# A nanobody against a ModE family regulator

The starting design was a 120-residue nanobody (VHH) for which no confident pose could be found on its target, a ModE family transcriptional regulator from Thiomicrospira, possibly a single domain of it. All structures and effects on binding described here are a model's predictions, not measurements.

Target sequence: MNLQQKLPGEVLSDSIRGRVWLMAPNGESYFGKGRILLLERIAECGSISQAAKSMNMSYKKAWRLVDEMNQAAAEPLVVSEAGGRQGGGTRITPAAERVIAQYHQLHAALLAFCAEQERILARQDTADGSSE

Starting nanobody: EVQLVESGGGLVQAGGSLRLSCAASGFTISKNDAYWYRQAPGKEREWVAAIYLLGATLYADSVKGRFTISRDNSKNTVYLQMNSLKPEDTAVYYCNVEKWLRIDEEEEYWGQGTQVTVSS

In silico complex, binder last:
Amino acid sequence: MNLQQKLPGEVLSDSIRGRVWLMAPNGESYFGKGRILLLERIAECGSISQAAKSMNMSYKKAWRLVDEMNQAAAEPLVVSEAGGRQGGGTRITPAAERVIAQYHQLHAALLAFCAEQERILARQDTADGSSE
Amino acid sequence: EVQLVESGGGLVQAGGSLRLSCAASGFTISKNDAYWYRQAPGKEREWVAAIYLLGATLYADSVKGRFTISRDNSKNTVYLQMNSLKPEDTAVYYCNVEKWLRIDEEEEYWGQGTQVTVSS
């Protein structure tokens, strides 16, 4: 899916976009920004159900994604805590915190890289235009 | 309607400080990642700082140690505290929020920007 679009007449540098994914240790396809956000929302809410609701996602899909992430990671990312009659909850683990931090650092580096490439391309376009 | 409105820009001498605000309406800023970008005259827009849902913050190398991004959820507002300002910090500063509609699907919102001018 192309989430970026260059319209006629737009400066090339305004259209540079990028995405980054983390590969799971078992070779699973990726941890993208959506799955990172799901982990963050679970940590905030203490509940897979509430996290799913906040992302307009069915509970069934959210649970499946959590299960997939836990199976793909070297350590569990999301755990349930038994609570008996007092209720239990869901929390993220230290392993999940590390994945979130790593993803944020990579994403910020991507943003900085895209900005630098936009500057380089803009200088090239200006140089081409000035030769006329 | 989703709206981001930046404020707090102005003229300041080198070495001075300013605090920018980005007030959000039509959505809850604390449920989303928020960013500051800037664009100097004749240059491309560049990323400056990020604040993530759980409160982690990251900065571009050019502003580390001088700028601080923060959030006040009760006011639905993100801030950029800018200290030790330099003439090269002169730019229009933009607030940006990525609102996630569902996994792998997001909408991007920008404010109209606020001018910061740092005189030598």

Residues are numbered sequentially along each chain, not by an antibody scheme. Each round changed the working design, the best binder found up to that point.

## CDR2 and the other loops

Round 1 made the swap L53G in CDR2, where the leucine had no assignable contacts. The substitution reduced predicted affinity for the target, and the pose stayed uncertain. Glycine removes a hydrophobic side chain and loosens the backbone, either of which may have mattered.

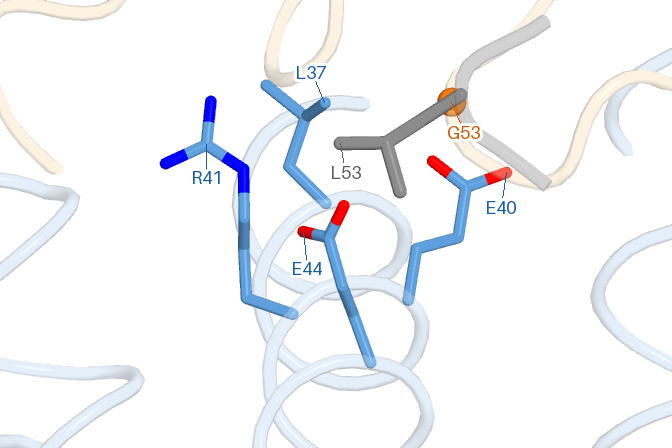
L53G near target L37, E40, R41 and E44, with the old side chain gray, the new one orange and target residues blue. Throughout, dashed lines are the polar contacts of just the one model drawn; a bond that most other predictions lack is treated as absent in the text.

Round 2 tried A56G, at another CDR2 residue with no known partner. Relative to the working design, modelled affinity was lowered. No reliable pose emerged, so contacts could not explain the loss.

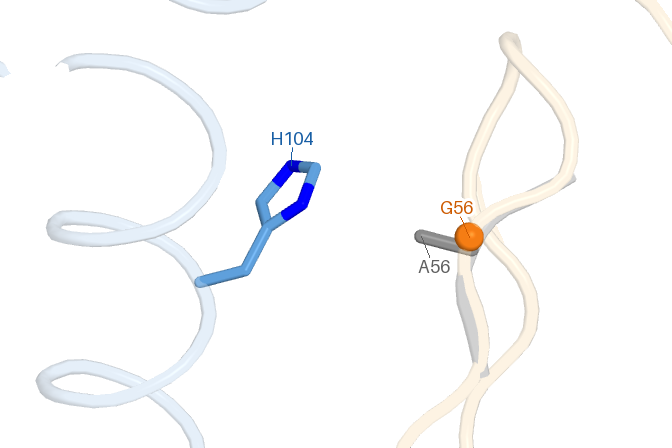
A56G near target H104.

Round 3 replaced a CDR2 tyrosine, equally unplaced, with the smaller, more polar histidine. For the binder carrying Y52H, predicted association was disfavored, and its position remained unresolved.

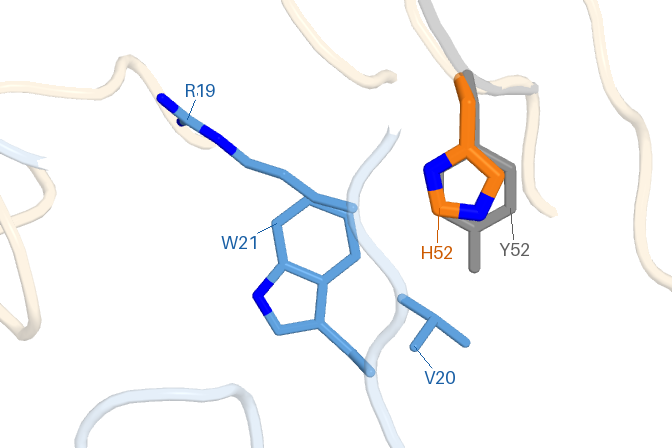
Y52H near target R19, V20 and W21, with the old binder laid onto the new pose.

Round 4 combined Y35I+L54F, removing a ring from CDR1 and adding one to CDR2, at sites without established contacts. The computed verdict was detrimental. The variant lacked a dependable pose, and neither swap could be blamed alone.

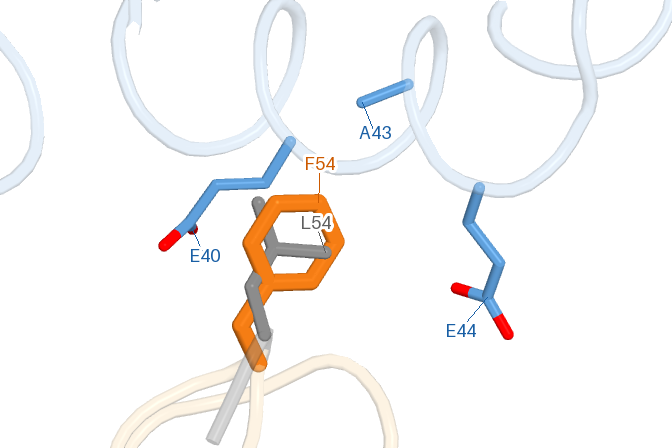
L54F near target E40, A43 and E44.

Round 5 paired S30R+I103H, changing unplaced residues in CDR1 and CDR3. The substitutions reduced expected affinity. Both added polar groups, but no trustworthy structure showed what those groups faced.

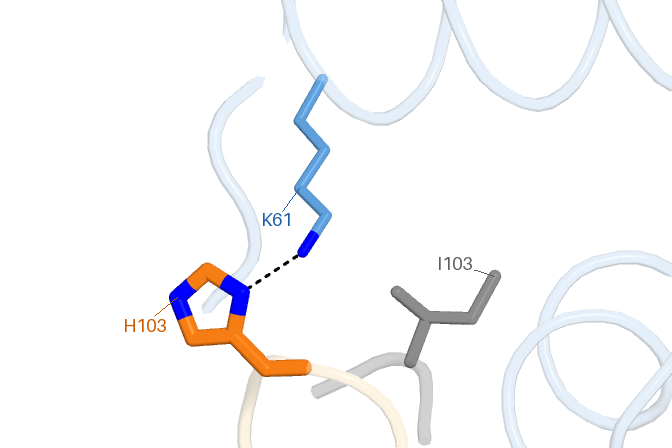
I103H near target K61, with the old binder laid onto the new pose.

Round 6 returned to two earlier sites with Y35E+L53N. Modelled affinity fell below that of the working design, again without a settled pose. Giving up two largely hydrophobic side chains may have cost surface that could be buried.

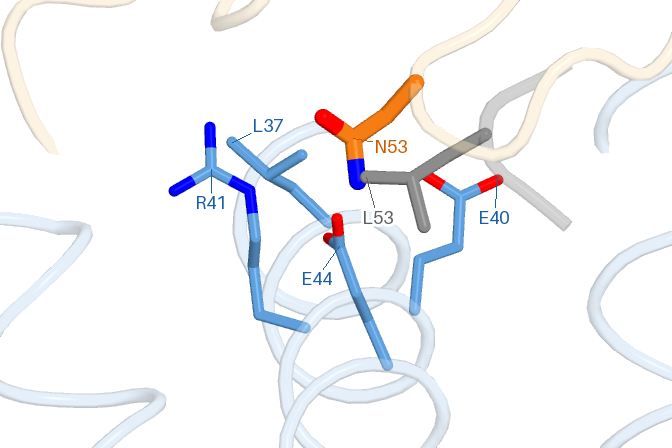
L53N near target L37, E40, R41 and E44.

Round 7 enlarged the still unplaced CDR2 tyrosine with Y52W. Predicted association was disfavored, and docking stayed uncertain. Neither a smaller nor a larger ring had matched tyrosine.

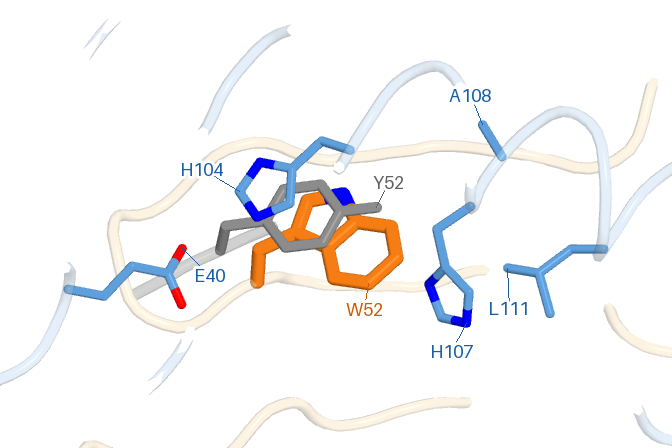
Y52W near target E40, H104, H107, A108 and L111.

## CDR3 and CDR1

Round 8 introduced L101N in CDR3, where the leucine had no defined contacts. The computed verdict was beneficial, and the variant became the working design. A confident pose appeared, with the backbone of binder N101 hydrogen-bonded to that of target N56. Because this bond used no side chain, asparagine may have helped indirectly, by favoring a suitable loop shape.

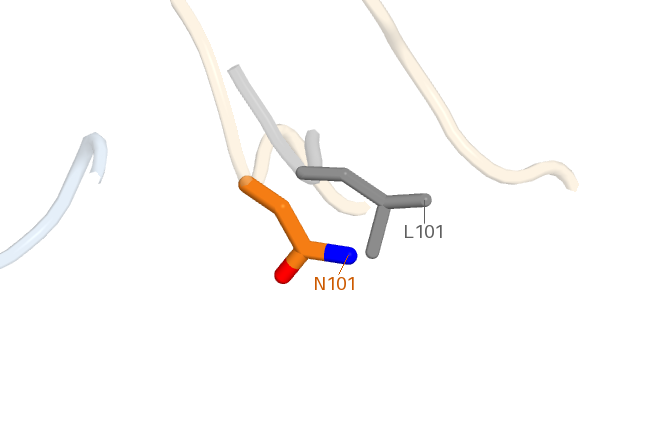
L101N, with no target residue close enough to be drawn.

Round 9 tested W100D next door. The tryptophan had rested against target K33, G34 and L37, and made a backbone hydrogen bond to target R41. The substitution greatly reduced predicted affinity, and the pose was no longer reliable. A short, charged aspartate presumably could not cover the surface that a ring had covered.

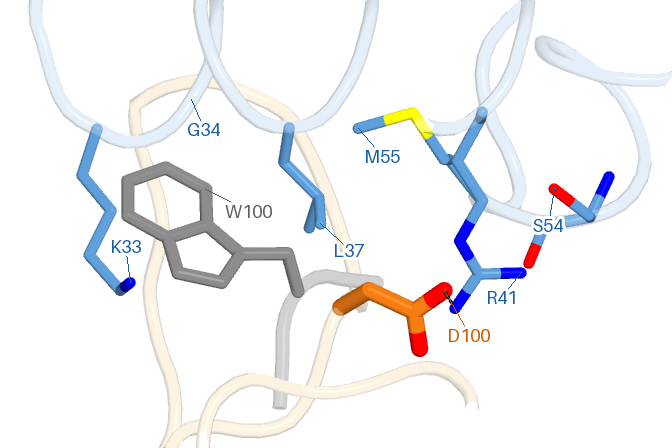
W100D near target K33, G34, L37, R41, S54 and M55.

Round 10 made two conservative CDR1 swaps, K31R+Y35F. Binder K31 had a backbone hydrogen bond to target R41 and a salt bridge with target E44, while binder Y35 hydrogen-bonded to target K33 and lay against H107 and L111. Relative to the working design, modelled affinity was lowered.

The new arginine kept both bonds and added one to target S54, but brought its positive charge close to target R41. The phenylalanine kept the packing and lost the hydrogen bond. The pose also shifted, breaking a salt bridge between binder E106 and target R19. Any of these changes could have contributed.

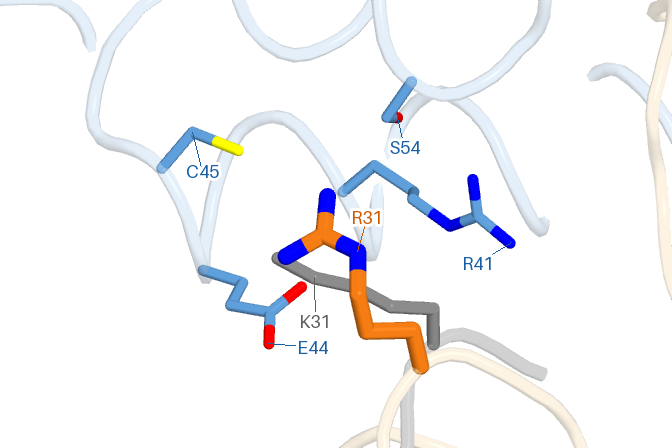
K31R near target R41, E44, C45 and S54.

## CDR2 and the target's helices

Round 11 removed a single hydroxyl with Y52F, from a ring that had leaned on target H104. Predicted association was strongly disfavored, and confidence in the pose was lost. That one packing contact did not explain so large an effect, although the three replacements together suggested that both the ring and its hydroxyl mattered.

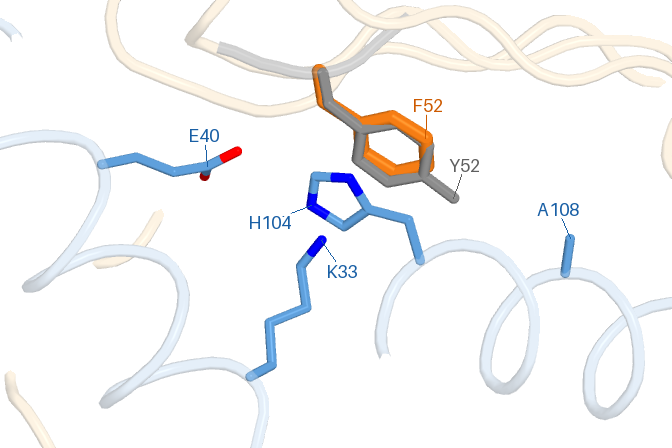
Y52F near target K33, E40, H104 and A108.

Round 12 tried L53K, where the leucine had nestled against target E40, R41 and E44. The computed verdict was severely detrimental, with no dependable pose. Two nearby glutamates might seem to invite a lysine, but the leucine was probably using the hydrocarbon stems of these charged residues as a packing surface.

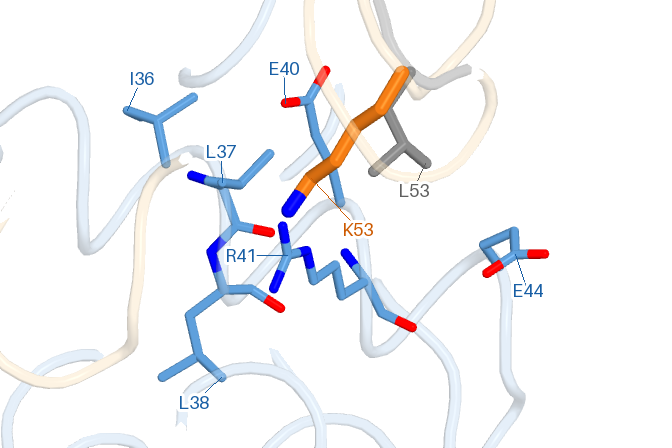
L53K near target I36, L37, L38, E40, R41 and E44, with the variant laid onto the earlier design's pose.

Round 13 put the opposite charge on the same patch with L53D. This substitution also sharply reduced expected affinity and left the pose unresolved. With lysine, aspartate and glycine all faring worse, as had asparagine in a pair, the likeliest requirement was nonpolar bulk.

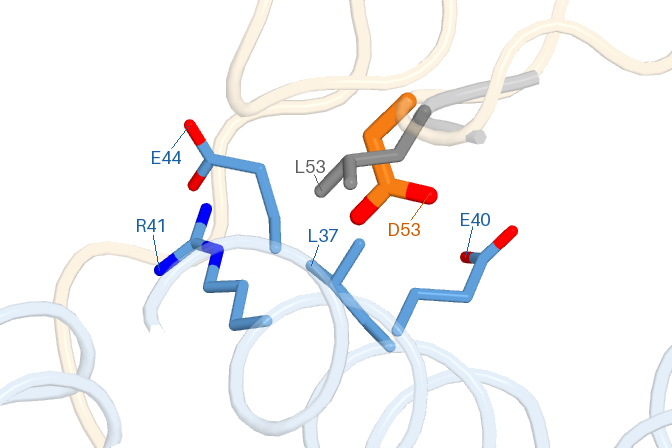
L53D near target L37, E40, R41 and E44, with the variant laid onto the earlier design's pose.

Round 14 changed the adjacent leucine, which had touched target E40 and A43, with L54H. Modelled affinity dropped far below that of the working design, and no confident placement remained. A flat, polar ring may have suited this spot less well than a branched aliphatic chain.

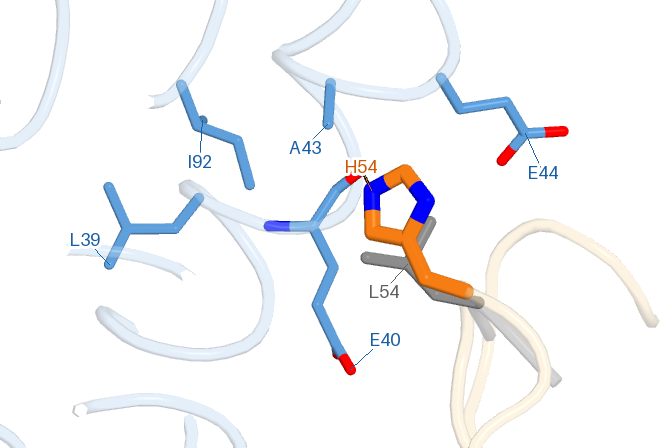
L54H near target L39, E40, A43, E44 and I92.

## Around the target's K33

Round 15 combined D33W+E98Q, in CDR1 and CDR3. Binder D33 had formed a salt bridge with target K33 but sat close to the like-charged target E40. Binder E98 had only grazed target R17 and K33. Predicted association was favored over the working design, and both swaps were carried forward.

The tryptophan packed against target K33, I36, L37, E40, Y103 and H104 and hydrogen-bonded to E40, while the glutamine hydrogen-bonded to target K33. Elsewhere, binder W100 reached target M55, although the hydrogen bonds of binder Y35 and N101 were lost. Filling a space between helices while relieving charge repulsion plausibly helped, but neither swap was tested alone.

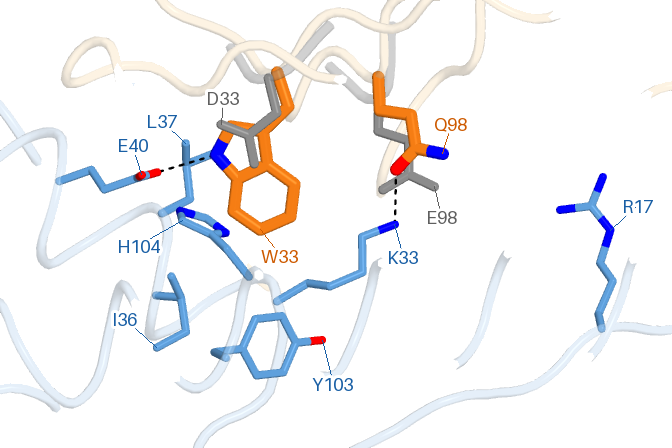
D33W+E98Q near target R17, K33, I36, L37, E40, Y103 and H104.

Round 16 applied Q98E+W100Y in CDR3. The glutamine had been bonded to target K33, and the tryptophan had covered target K33, G34, L37 and M55. The computed verdict was beneficial, and this variant became the working design.

The restored glutamate now formed a salt bridge with target K33. The tyrosine kept the packing on target L37 and M55 and hydrogen-bonded to the M55 backbone. Binder W33 and Y52 both reached target H107, the latter through a hydrogen bond, while binder E46 lost a salt bridge with target R119. Credit could not be divided, but glutamine was evidently dispensable at position 98, and a smaller ring could serve at 100.

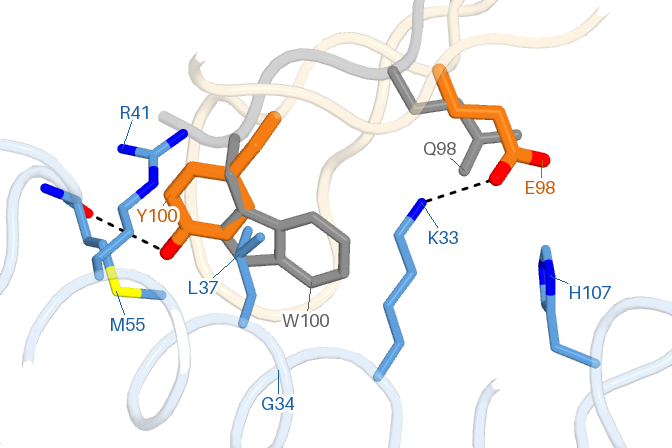
Q98E+W100Y near target K33, G34, L37, R41, M55 and H107.

## Beside the target's H104

Round 17 made the CDR2 swap L58K, where the leucine had lain against target H104, Q105 and A108. The substitution enhanced predicted affinity and was kept. The lysine still packed on target H104 and A108, while binder Y52 gained packing on target H107 and binder L54 on target E44. No new salt bridge explained the gain, which may have come from the loop settling more closely.

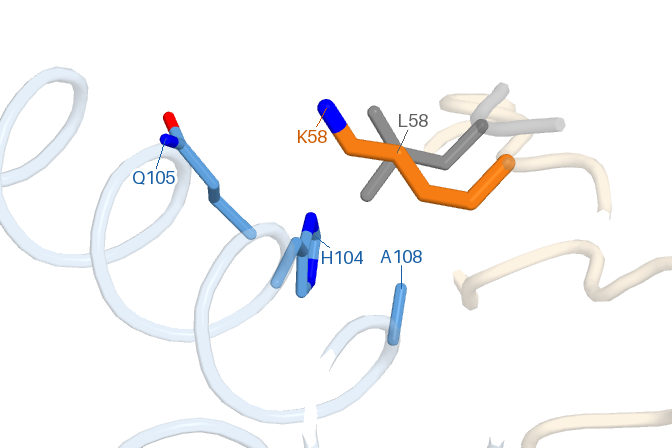
L58K near target H104, Q105 and A108.

## What the target wants

The best design carried D33W+L58K+W100Y+L101N. It had a confident modelled interface and was predicted to bind far better than the start.

Final nanobody: EVQLVESGGGLVQAGGSLRLSCAASGFTISKNWAYWYRQAPGKEREWVAAIYLLGATKYADSVKGRFTISRDNSKNTVYLQMNSLKPEDTAVYYCNVEKYNRIDEEEEYWGQGTQVTVSS

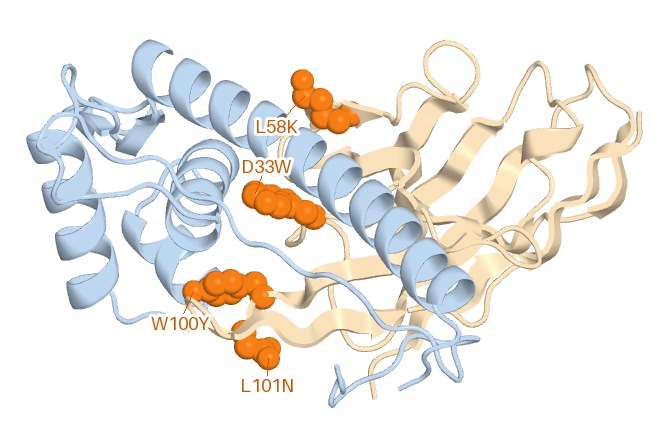
The whole final complex, with the target pale blue, the binder pale orange and side chains that differ from the start as orange spheres.

The predictions favor aromatic side chains at the center: binder W33 between target I36, E40, Y103 and H107, binder Y52 against target H104 and H107, and binder Y100 over target L37 and M55. They favor leucines at binder positions 53 and 54, along the helix bearing target E40 and E44, with lysine at 58 and asparagine at 101.

In the final model, binder E98, E106, E108 and E46 paired with target K33, R19, R17 and R119, respectively, while binder Y35 and the framework's W47 covered target L111. These contacts suggest keeping acids opposite the basic residues and rings over the nonpolar patch, though none was tested alone.

The predictions argue against charge or glycine at binder position 53, histidine at 54, aspartate at 100 and other rings in place of Y52. On this target, even a patch of charged residues can favor a hydrophobic partner.